Sequence changes in a nanobody against the flagellar protein FliT from Microvirga

Target, FliT from Microvirga: MTYLICLDALHAAYRDLEQARIERREAAHALATIRETLDQVLELAYQQQSFGPLTNLFDEEEAVLAGYEQSVAKVRELEGRWSAVSLALAYEKERTMAGQLPSSGAEGVIHLPWK
Starting nanobody, 118 residues: QVQLVESGGGLVQPGGSLRLSCAASGFTFSEYDMNWYRQVPGQGLEWVTSIFDDGYTIYADSVKGRFTVSRDNPKSTVSLQMNSLKPEDTGVYYCMALLVGRDVEFHWGQGTQVTVSS

Predicted structure:
Amino acid sequence: MTYLICLDALHAAYRDLEQARIERREAAHALATIRETLDQVLELAYQQQSFGPLTNLFDEEEAVLAGYEQSVAKVRELEGRWSAVSLALAYEKERTMAGQLPSSGAEGVIHLPWK
Amino acid sequence: QVQLVESGGGLVQPGGSLRLSCAASGFTFSEYDMNWYRQVPGQGLEWVTSIFDDGYTIYADSVKGRFTVSRDNPKSTVSLQMNSLKPEDTGVYYCMALLVGRDVEFHWGQGTQVTVSS
């Protein structure tokens, strides 16, 4: 059934985008946290004239930033997929408009075949 | 009974602005994602924008920077501010309410006409 395939893709796109938005939010928080830590450790380094511990923190910040950038790219990819899959629901509307009298049938509840 | 009623359409010159509104009733509005689609003459129905239940928004590339979607959960309305309108934006605009859970539930409005012409 064409609708079943389109609705499975819609459900997956919705769920995947929701998860990617969560991961981006978590990555943004992690980036803010490591940068706050760097600011504090840098202040202590100037006070104690000891800068050796900062090398590992800068390496860690670089890795966290890369993860954040990957999460941003993933969200953008899934937003593109959402826009493409949103057309699946337009198929039902267009078919109603093309094949029907003036319609209240532009409504529906569709059960996903999860088993 | 679920109802979605669009309003605010009309005739406007290129470069002008319109604000569409969609009034919802018959369901718990705050739980639904709201969407705008348009039927452009000579083309099929196309997706314009979505605003999720938490306020997150996504726009089609053709309207980014010109259109702004917003929702007012206490008043059960979604609005579409359309700026810098082009003749290509002419069409019938529909709002659609979407709930994705164990089931996919969707409801369409009746549409409002937007005409951009000199």
């Amino acid at each position: 059934m064409t609708y079943l395939i389109c609705l499975d893709a819609l459900h997956a796109a919705y769920r995947d985008l929701e998860q990617a938005r969560i991961e981006r939010r978590e990555a943004a928080h992690a980036l803010a946290t490591i940068r706050e830590t760097l600011d504090q450790v840098l202040e202590l380094a100037y006070q104690q004239q000891s800068f050796g511990p900062l090398t590992n923190l800068f390496d860690e910040e670089e890795a966290v930033l890369a993860g954040y950038e990957q999460s941003v790219a993933k969200v953008r990819e899934l937003e593109g997929r959402w826009s493409a899959v949103s057309l699946a629901l337009a198929y039902e509307k267009e078919r109603t408009m093309a094949g029907q009298l003036p319609s209240s049938g532009a409504e529906g509840v569709i059960h996903l075949p999860w088993k | 009974q679920v109802q979605l009623v669009e309003s605010g359409g009309g005739l406007v010159q290129p470069g002008g602005s319109l604000r569409l509104s969609c009034a919802a009733s018959g369901f718990t509005f705050s739980e639904y994602d709201m969407n705008w689609y348009r039927q452009v003459p000579g083309q099929g129905l196309e997706w314009v924008t979505s605003i999720f239940d938490d306020g997150y928004t996504i726009y089609a590339d053709s309207v980014k920077g010109r259109f702004t979607v917003s929702r007012d959960n206490p008043k059960s309305t979604v609005s579409l501010q359309m700026n810098s309108l082009k003749p290509e934006d002419t069409g019938v605009y529909y709002c659609m309410a979407l709930l994705v859970g164990r089931d996919v539930e969707f409801h369409w409005g009746q549409g409002t006409q937007v005409t951009v012409s000199s």

FliT proteins are chaperones that help bacteria assemble their flagella. The site on this one is formed mostly by helices, with residues from Tyr3 to Arg24 on one stretch and from Val75 to Glu94 on another, and with Leu112 and Trp114 in loops. It mixes greasy and aromatic residues (Leu7, Leu10, Tyr14, Trp82, Leu89) with charged ones (Asp8, Arg21, Glu79, Lys93). The nanobody met it with all three variable loops (CDR1 to CDR3) and part of its framework, including Leu45 and Trp108. Its residues are numbered sequentially along the chain shown.

Every structure and every effect on binding described here is a model's reasonable guess, not a measurement. Each design altered the current lead, at first the starting nanobody, and its replacements were kept only if it was predicted to bind better.

The first design carried F106V, in CDR3, and was predicted to bind far worse than the current lead. The binder's Phe106 had packed against target residues Leu89, Glu107 and Ile110, and its backbone had bonded to that of target Gly108. With Val106 the model reached no reliable placement. Valine is smaller and has no ring, so it probably could not cover the same surface in this arrangement of the loop.

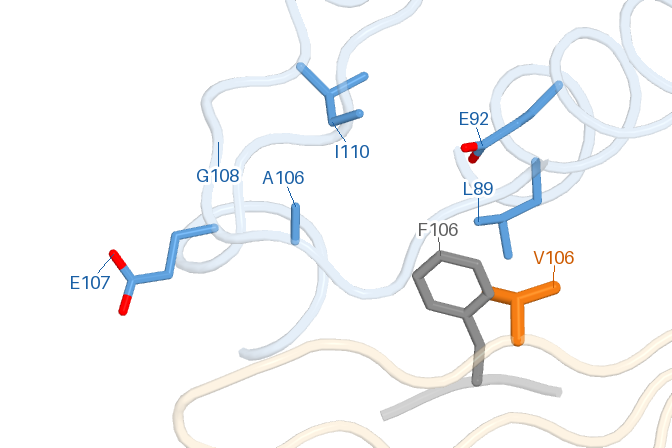
Close-up of F106V, with the old side chain in gray, the new one in orange and the target's residues, among them Leu89, Gly108 and Ile110, in blue. Only one of the repeated predictions is pictured each time, with dashes for its possible hydrogen bonds; the description keeps to bonds found in a majority of the models.

The next design combined two CDR3 replacements, L98F and F106Y. By the model, it was much less likely to bind. The binder's Leu98 had packed on target Trp82, while Phe106 had covered Leu89 and Ile110 of the target. Neither new side chain could be assigned contacts, because no trustworthy pose emerged. The tyrosine put a polar hydroxyl where a nonpolar ring had been, a possible cost, but the two effects cannot be separated.

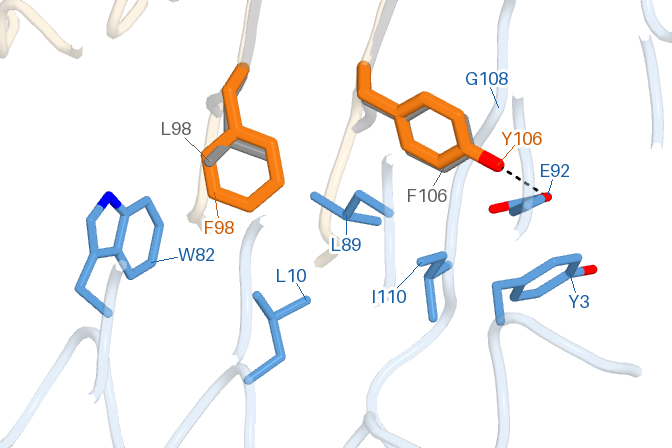
Close-up of F106Y and L98F, with target residues including Tyr3, Trp82, Leu89 and Ile110.

D54G in CDR2 was then joined with G101D in CDR3, and predicted binding was far weaker. The binder's Asp54 had formed a salt bridge with target Arg21, and the backbone of Gly101 had hydrogen-bonded to target His11. The model could not place the altered binder with confidence. Glycine has no charge to offer Arg21, which may have contributed, though G101D could equally be responsible.

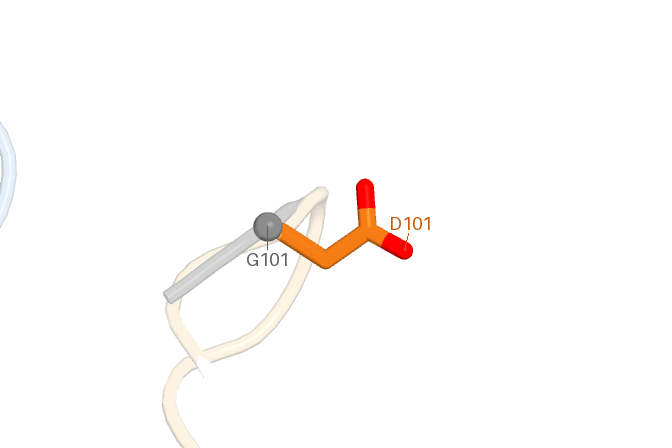
Close-up of G101D, where no target residue is close enough to be drawn.

Y56F in CDR2 and V100E in CDR3 came next, together. This design was expected to be a much weaker binder. Tyr56 of the nanobody had packed on target Arg21 and Glu79 and hydrogen-bonded to Arg24 and Glu79; Val100 had packed on His11 and Tyr14. The interface was no longer predicted clearly. Phenylalanine lacks the hydroxyl needed for such hydrogen bonds, and glutamate brings charge to a nonpolar contact, so either change might have hurt.

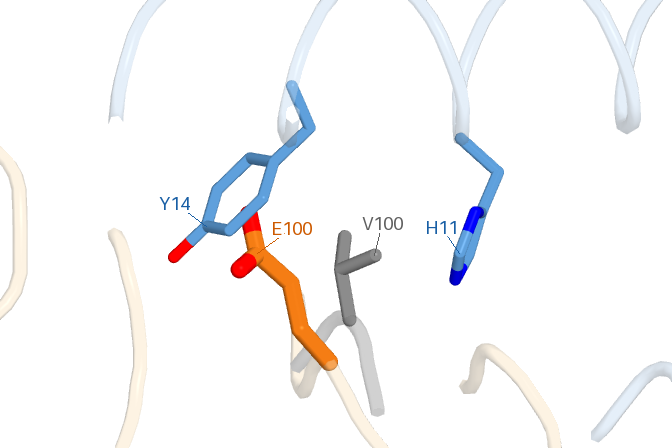
Close-up of V100E, laid onto the earlier design's pose, with target residues His11 and Tyr14.

F52Y, a single replacement in CDR2, was predicted to bind far worse than the current lead. The binder's Phe52 had packed against two aromatic target residues, Tyr14 and Trp82. Tyr52 differs only by a hydroxyl, yet the model lost its confident pose. The likely inference is that this aromatic contact had little room for an added polar group.

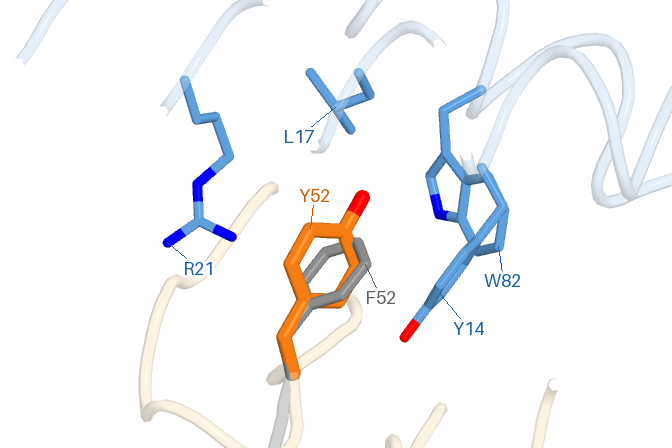
Close-up of F52Y, laid onto the earlier design's pose, with target residues Tyr14, Leu17, Arg21 and Trp82.

L98Y and G101T, both in CDR3, were introduced as a pair, and the model made the design much less likely to bind. Leu98 of the binder had packed on target Trp82, and Gly101 had bonded through its backbone to target His11. No dependable contacts could be read afterwards. Both new side chains are larger and more polar than the old ones, which may have disturbed the loop, but the pair leaves the cause open.

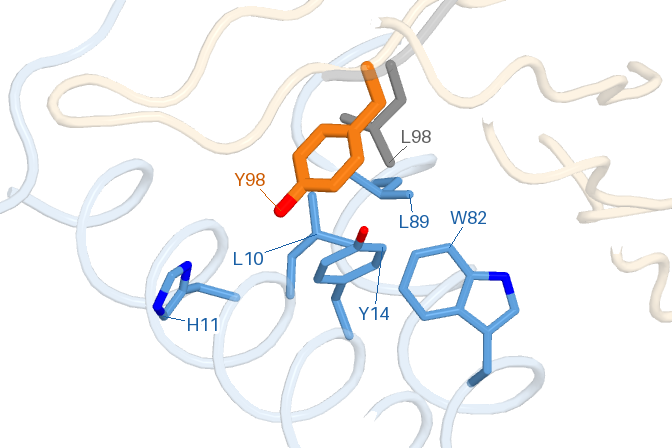
Close-up of L98Y, with target residues Leu10, His11, Tyr14, Trp82 and Leu89.

The next design had one replacement, D33A in CDR1, and was predicted to bind better than the current lead. The binder's Asp33 had packed on target Tyr14 and hydrogen-bonded to it; Ala33 made only marginal contact there. Elsewhere, the binder's Ser50 now packed on target Trp82 and Leu98 on Leu10, while Tyr37 no longer packed on Ser86. Removing a charge from beside an aromatic residue probably outweighed the lost hydrogen bond. D33A was carried forward.

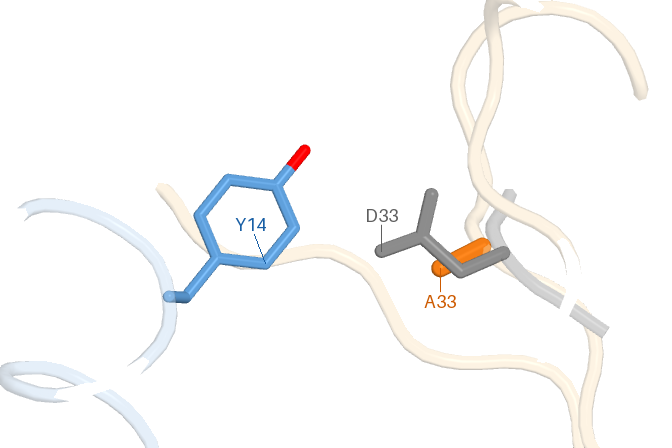
Close-up of D33A, with target residue Tyr14.

F52I returned to CDR2, and predicted binding was far weaker than that of the new lead. Phe52 of the nanobody still packed on target Tyr14 and Trp82, whereas Ile52 came with no settled pose. Isoleucine is nonpolar but has no aromatic ring, which suggests that greasiness alone was not enough between these two target residues.

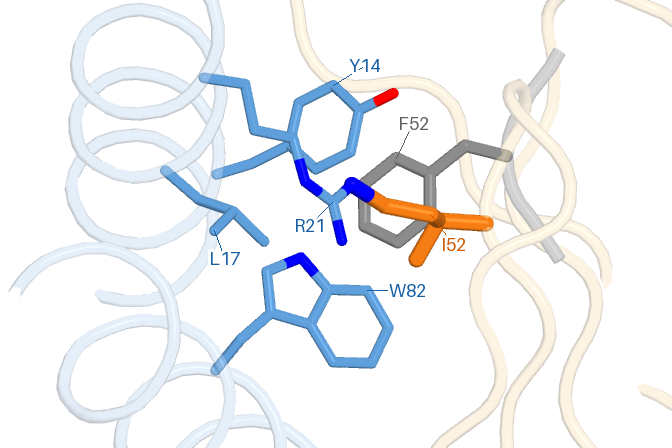
Close-up of F52I, with target residues Tyr14, Leu17, Arg21 and Trp82.

F52W was then paired with E105Q in CDR3. The design was expected to be a much weaker binder. The binder's Phe52 had kept its contacts with target Tyr14 and Trp82, and Glu105 had packed on target Val109. The prediction gave no firm position for either new residue. Tryptophan is aromatic but bulkier than phenylalanine, so size may have been the difficulty, although E105Q clouds the reading.

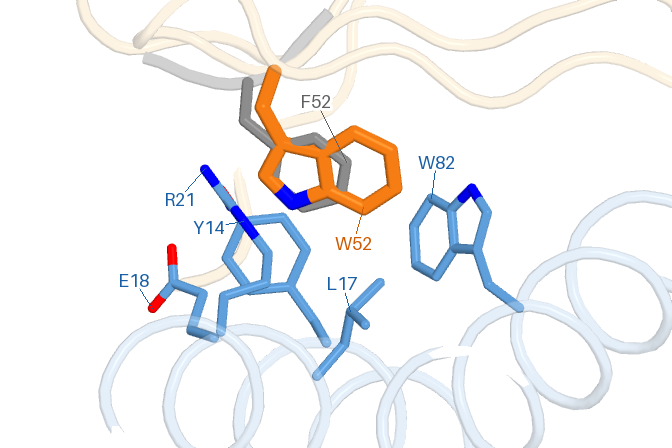
Close-up of F52W, with target residues Tyr14, Leu17, Glu18, Arg21 and Trp82.

Two neighbors in CDR2 changed next, I58Y and Y59Q, and the design was predicted to bind far worse. Ile58 of the binder had packed on target Glu79 and Trp82, while Tyr59 had made no steady contact with the target. The model became unsure of the whole arrangement. Tyrosine is larger and more polar than isoleucine, a plausible reason for poor fit, but Y59Q was not tested separately.

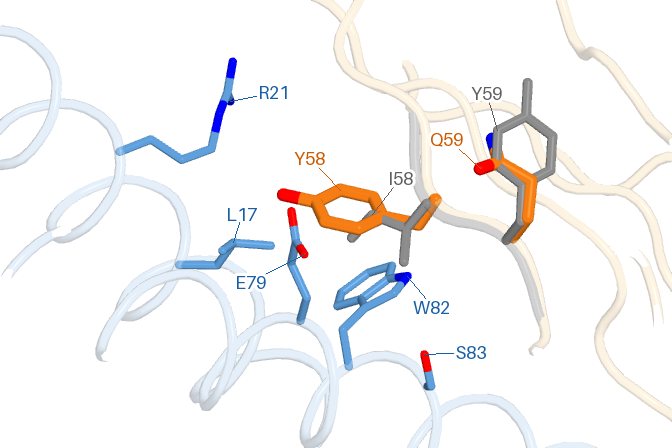
Close-up of I58Y and Y59Q, laid onto the earlier design's pose, with target residues including Arg21, Glu79 and Trp82.

D54Y, on its own in CDR2, left the design much less likely to bind, by the model. The binder's Asp54 had held a salt bridge with target Arg21. Tyr54 carries no negative charge to answer that arginine, and no confident interface was found. Loss of the charge pair is the simplest inference.

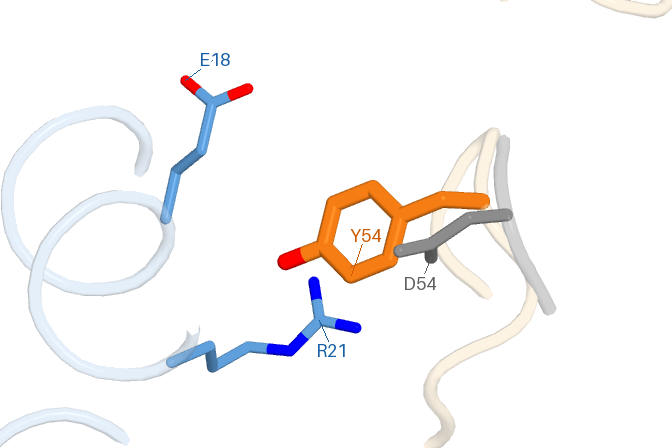
Close-up of D54Y, laid onto the earlier design's pose, with target residues Glu18 and Arg21.

V104R and F106S, both in CDR3, were combined in the following design, for which predicted binding was stronger than for the current lead. The binder's Val104 had packed on target Leu7 and Phe106 on Tyr3, Ala106 and Ile110, each with a backbone bond to the target's tail. Now Arg104 formed a salt bridge with target Asp8, and Ser106 packed on Leu7. The binder shifted: its Asp53 gained a hydrogen bond to target Tyr14, and Leu98 moved from Trp82 to His11. The opposite charges of Arg104 and Asp8 probably helped, but the replacements were not separated. Serine is smaller even than valine, so side-chain size alone does not decide position 106. Both changes were kept.

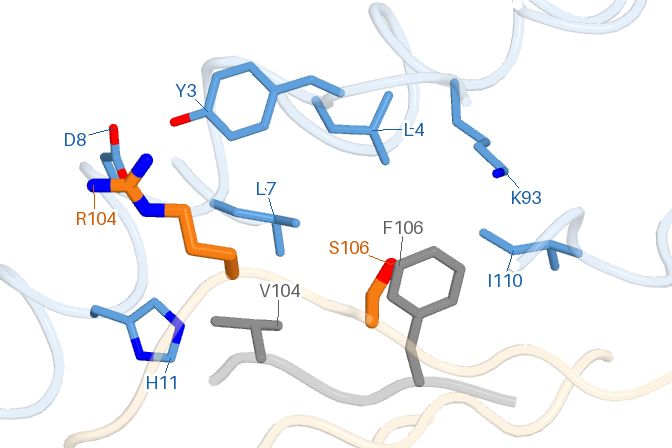
Close-up of F106S and V104R, with target residues including Tyr3, Leu7, Asp8 and Ile110.

I58W in CDR2 and D103S in CDR3 made up the next design, which was predicted to bind far worse. The binder's Ile58 had packed on target Trp82, and Asp103 had only grazed His11. Neither replacement could be placed reliably. Tryptophan is much bulkier than isoleucine, which may have crowded the site, though D103S shares the uncertainty.

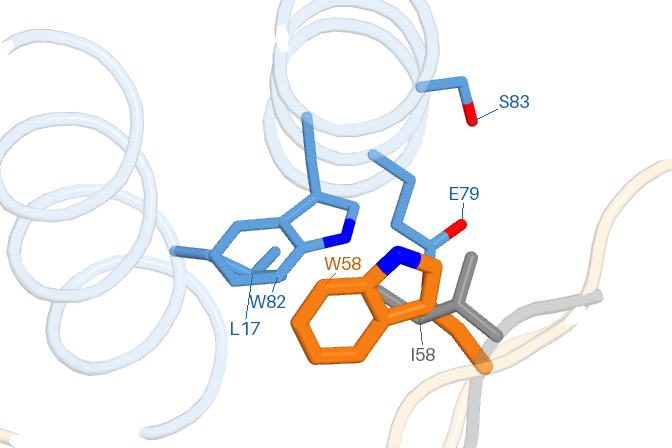
Close-up of I58W, with target residues Leu17, Glu79, Trp82 and Ser83.

R102Y and D103R, adjacent in CDR3, left predicted binding about the same, so the current lead stayed. Position 102 made no steady target contact before or after. Arg103 gained a hydrogen bond from its backbone to target His11, and the binder's Arg104 packed on Asp8 and His11. These additions brought no clear predicted benefit, perhaps because this part of the loop lay at the margin of the interface.

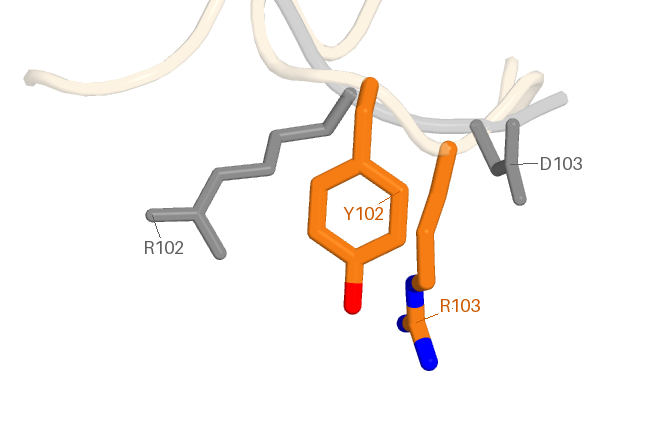
Close-up of D103R and R102Y, where no target residue is close enough to be drawn.

N35Y in CDR1 was joined with R102N in CDR3, and the design was expected to be a much weaker binder. Asn35 of the nanobody had lain at the edge of contact with target Trp82; Arg102 had no steady partner. The pose could not be resolved with either replacement in place. Tyrosine is far larger than asparagine and may not have fitted, but the pairing prevents a firm conclusion.

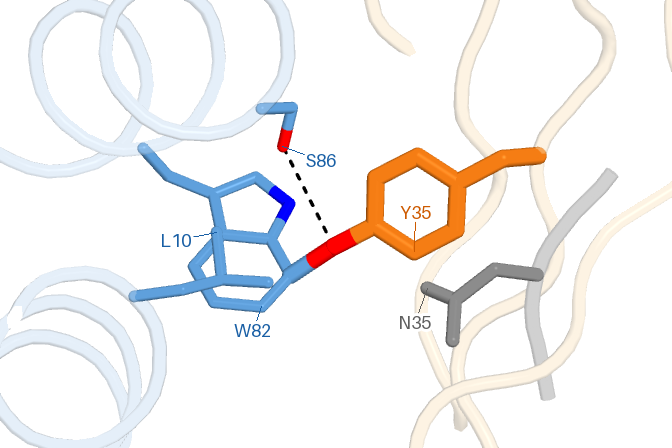
Close-up of N35Y, with target residues Leu10, Trp82 and Ser86.

Y56H in CDR2 and L98G in CDR3 followed, and predicted binding was far weaker. The binder's Tyr56 had packed on target Arg21 and Glu79, with a hydrogen bond to Glu79, and Leu98 had packed on Leu10 and His11. The model offered no convincing interface in their place. Glycine has no side chain to fill a nonpolar contact, so L98G may have contributed, as may the loss of Tyr56.

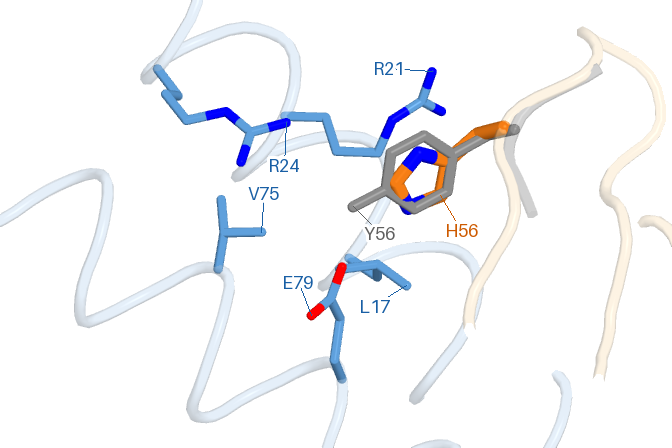
Close-up of Y56H, with target residues including Arg21, Arg24 and Glu79.

L98F and R102D, both in CDR3, gave a design predicted to bind about as well as the current lead, which was therefore retained. Phe98 reached more of the target than Leu98 had, packing on Leu7, Leu10, His11 and Trp82. Asp102, like Arg102, found no steady partner. The larger ring was evidently tolerated here, but its extra contacts did not translate into a predicted gain.

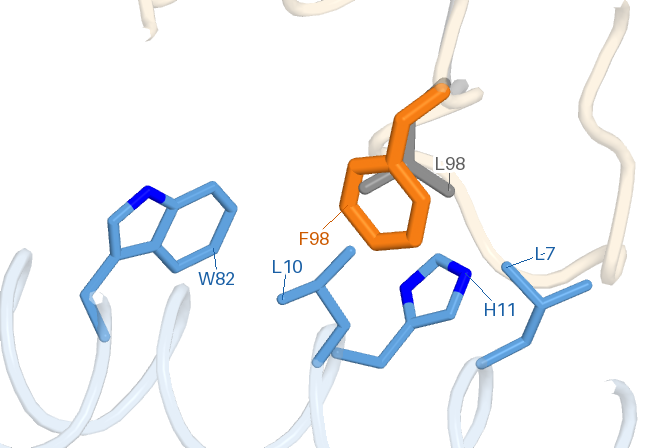
Close-up of L98F, with target residues Leu7, Leu10, His11 and Trp82.

L99Y and S106R were the next CDR3 pair, and the design was predicted to bind far worse. Here the model did propose contacts. The binder's Leu99 had scarcely met target His11, while the backbone of Tyr99 hydrogen-bonded to it. Ser106 had packed on target Leu7; Arg106 instead packed on Tyr3 and hydrogen-bonded to it. The pose shifted, and the listed contacts do not explain so large a loss.

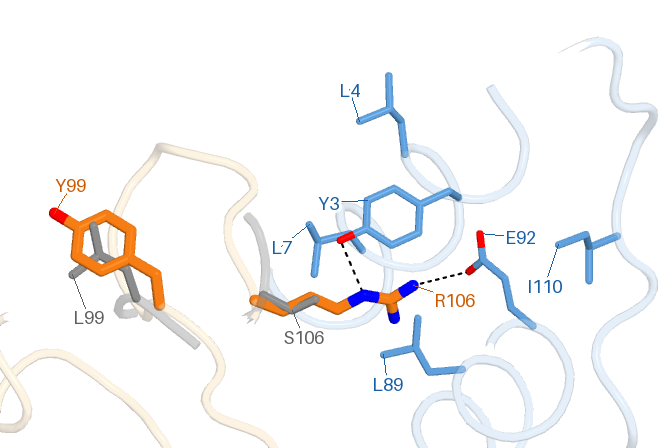
Close-up of S106R and L99Y, with target residues including Tyr3, Leu7, Leu89 and Ile110.

L99Y then appeared with G101Y, again in CDR3, and this design was predicted to bind better than the current lead. The backbone of Tyr99 hydrogen-bonded to target His11, as in the preceding design, while Tyr101 made only slight contact with that residue, much as Gly101 had. The binder's Tyr56 gained packing on target Leu17, and Tyr37 lost its hydrogen bond to the backbone of Ser86. These modest exchanges do not fully account for the gain, and the two tyrosines were not separated. Both were kept.

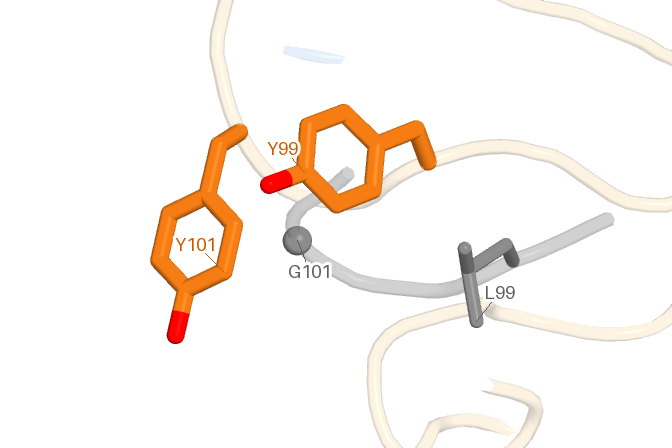
Close-up of G101Y and L99Y, where no target residue is close enough to be drawn.

This last design was the overall best, and was predicted to bind far better than the starting nanobody. It carried D33A, L99Y, G101Y, V104R and F106S.

Final nanobody: QVQLVESGGGLVQPGGSLRLSCAASGFTFSEYAMNWYRQVPGQGLEWVTSIFDDGYTIYADSVKGRFTVSRDNPKSTVSLQMNSLKPEDTGVYYCMALYVYRDRESHWGQGTQVTVSS

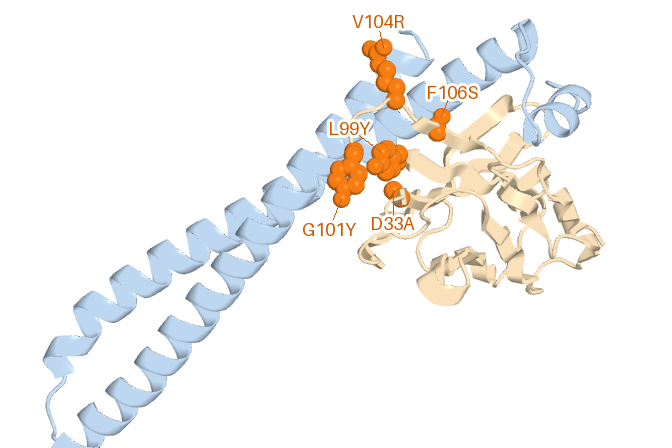
The whole final complex, with the target in pale blue, the binder in pale orange and the side chains that differ from the start as orange spheres.

Taken together, the predictions favored a binder that met the helices' aromatic residues with a nonpolar ring and their charges with opposite ones. The clearest demand was at position 52, where phenylalanine lay against target Tyr14, Leu17 and Trp82. Tyrosine and isoleucine each failed there alone, and tryptophan failed alongside another change. Position 54 favored aspartate, facing target Arg21; tyrosine alone was much worse, and glycine fell in a pair. At position 33, small, uncharged alanine was preferred to aspartate.

In CDR3, the favored combination was Arg104, paired with target Asp8, and Ser106, which in the final model hydrogen-bonded to Tyr3 and packed on Leu7. Their separate contributions remain unknown, as do those of Tyr99 and Tyr101. Arginine at 106 is best avoided on present evidence, though it was tried only beside L99Y.

Elsewhere the advice is more tentative. Tyr56 and Ile58 are worth keeping, since every design that altered them fared much worse, but always with a second change. Position 98 suits a nonpolar side chain: leucine served throughout, and phenylalanine held its own in the later lead, although not in the starting one. Positions 102 and 103 tolerated some exchanges without gain. The framework residues Leu45, Trp47 and Trp108 also carried contacts, with target Ala90, Trp82 and Leu89 among others, and were never varied, so the predictions support leaving them alone without showing what else might work.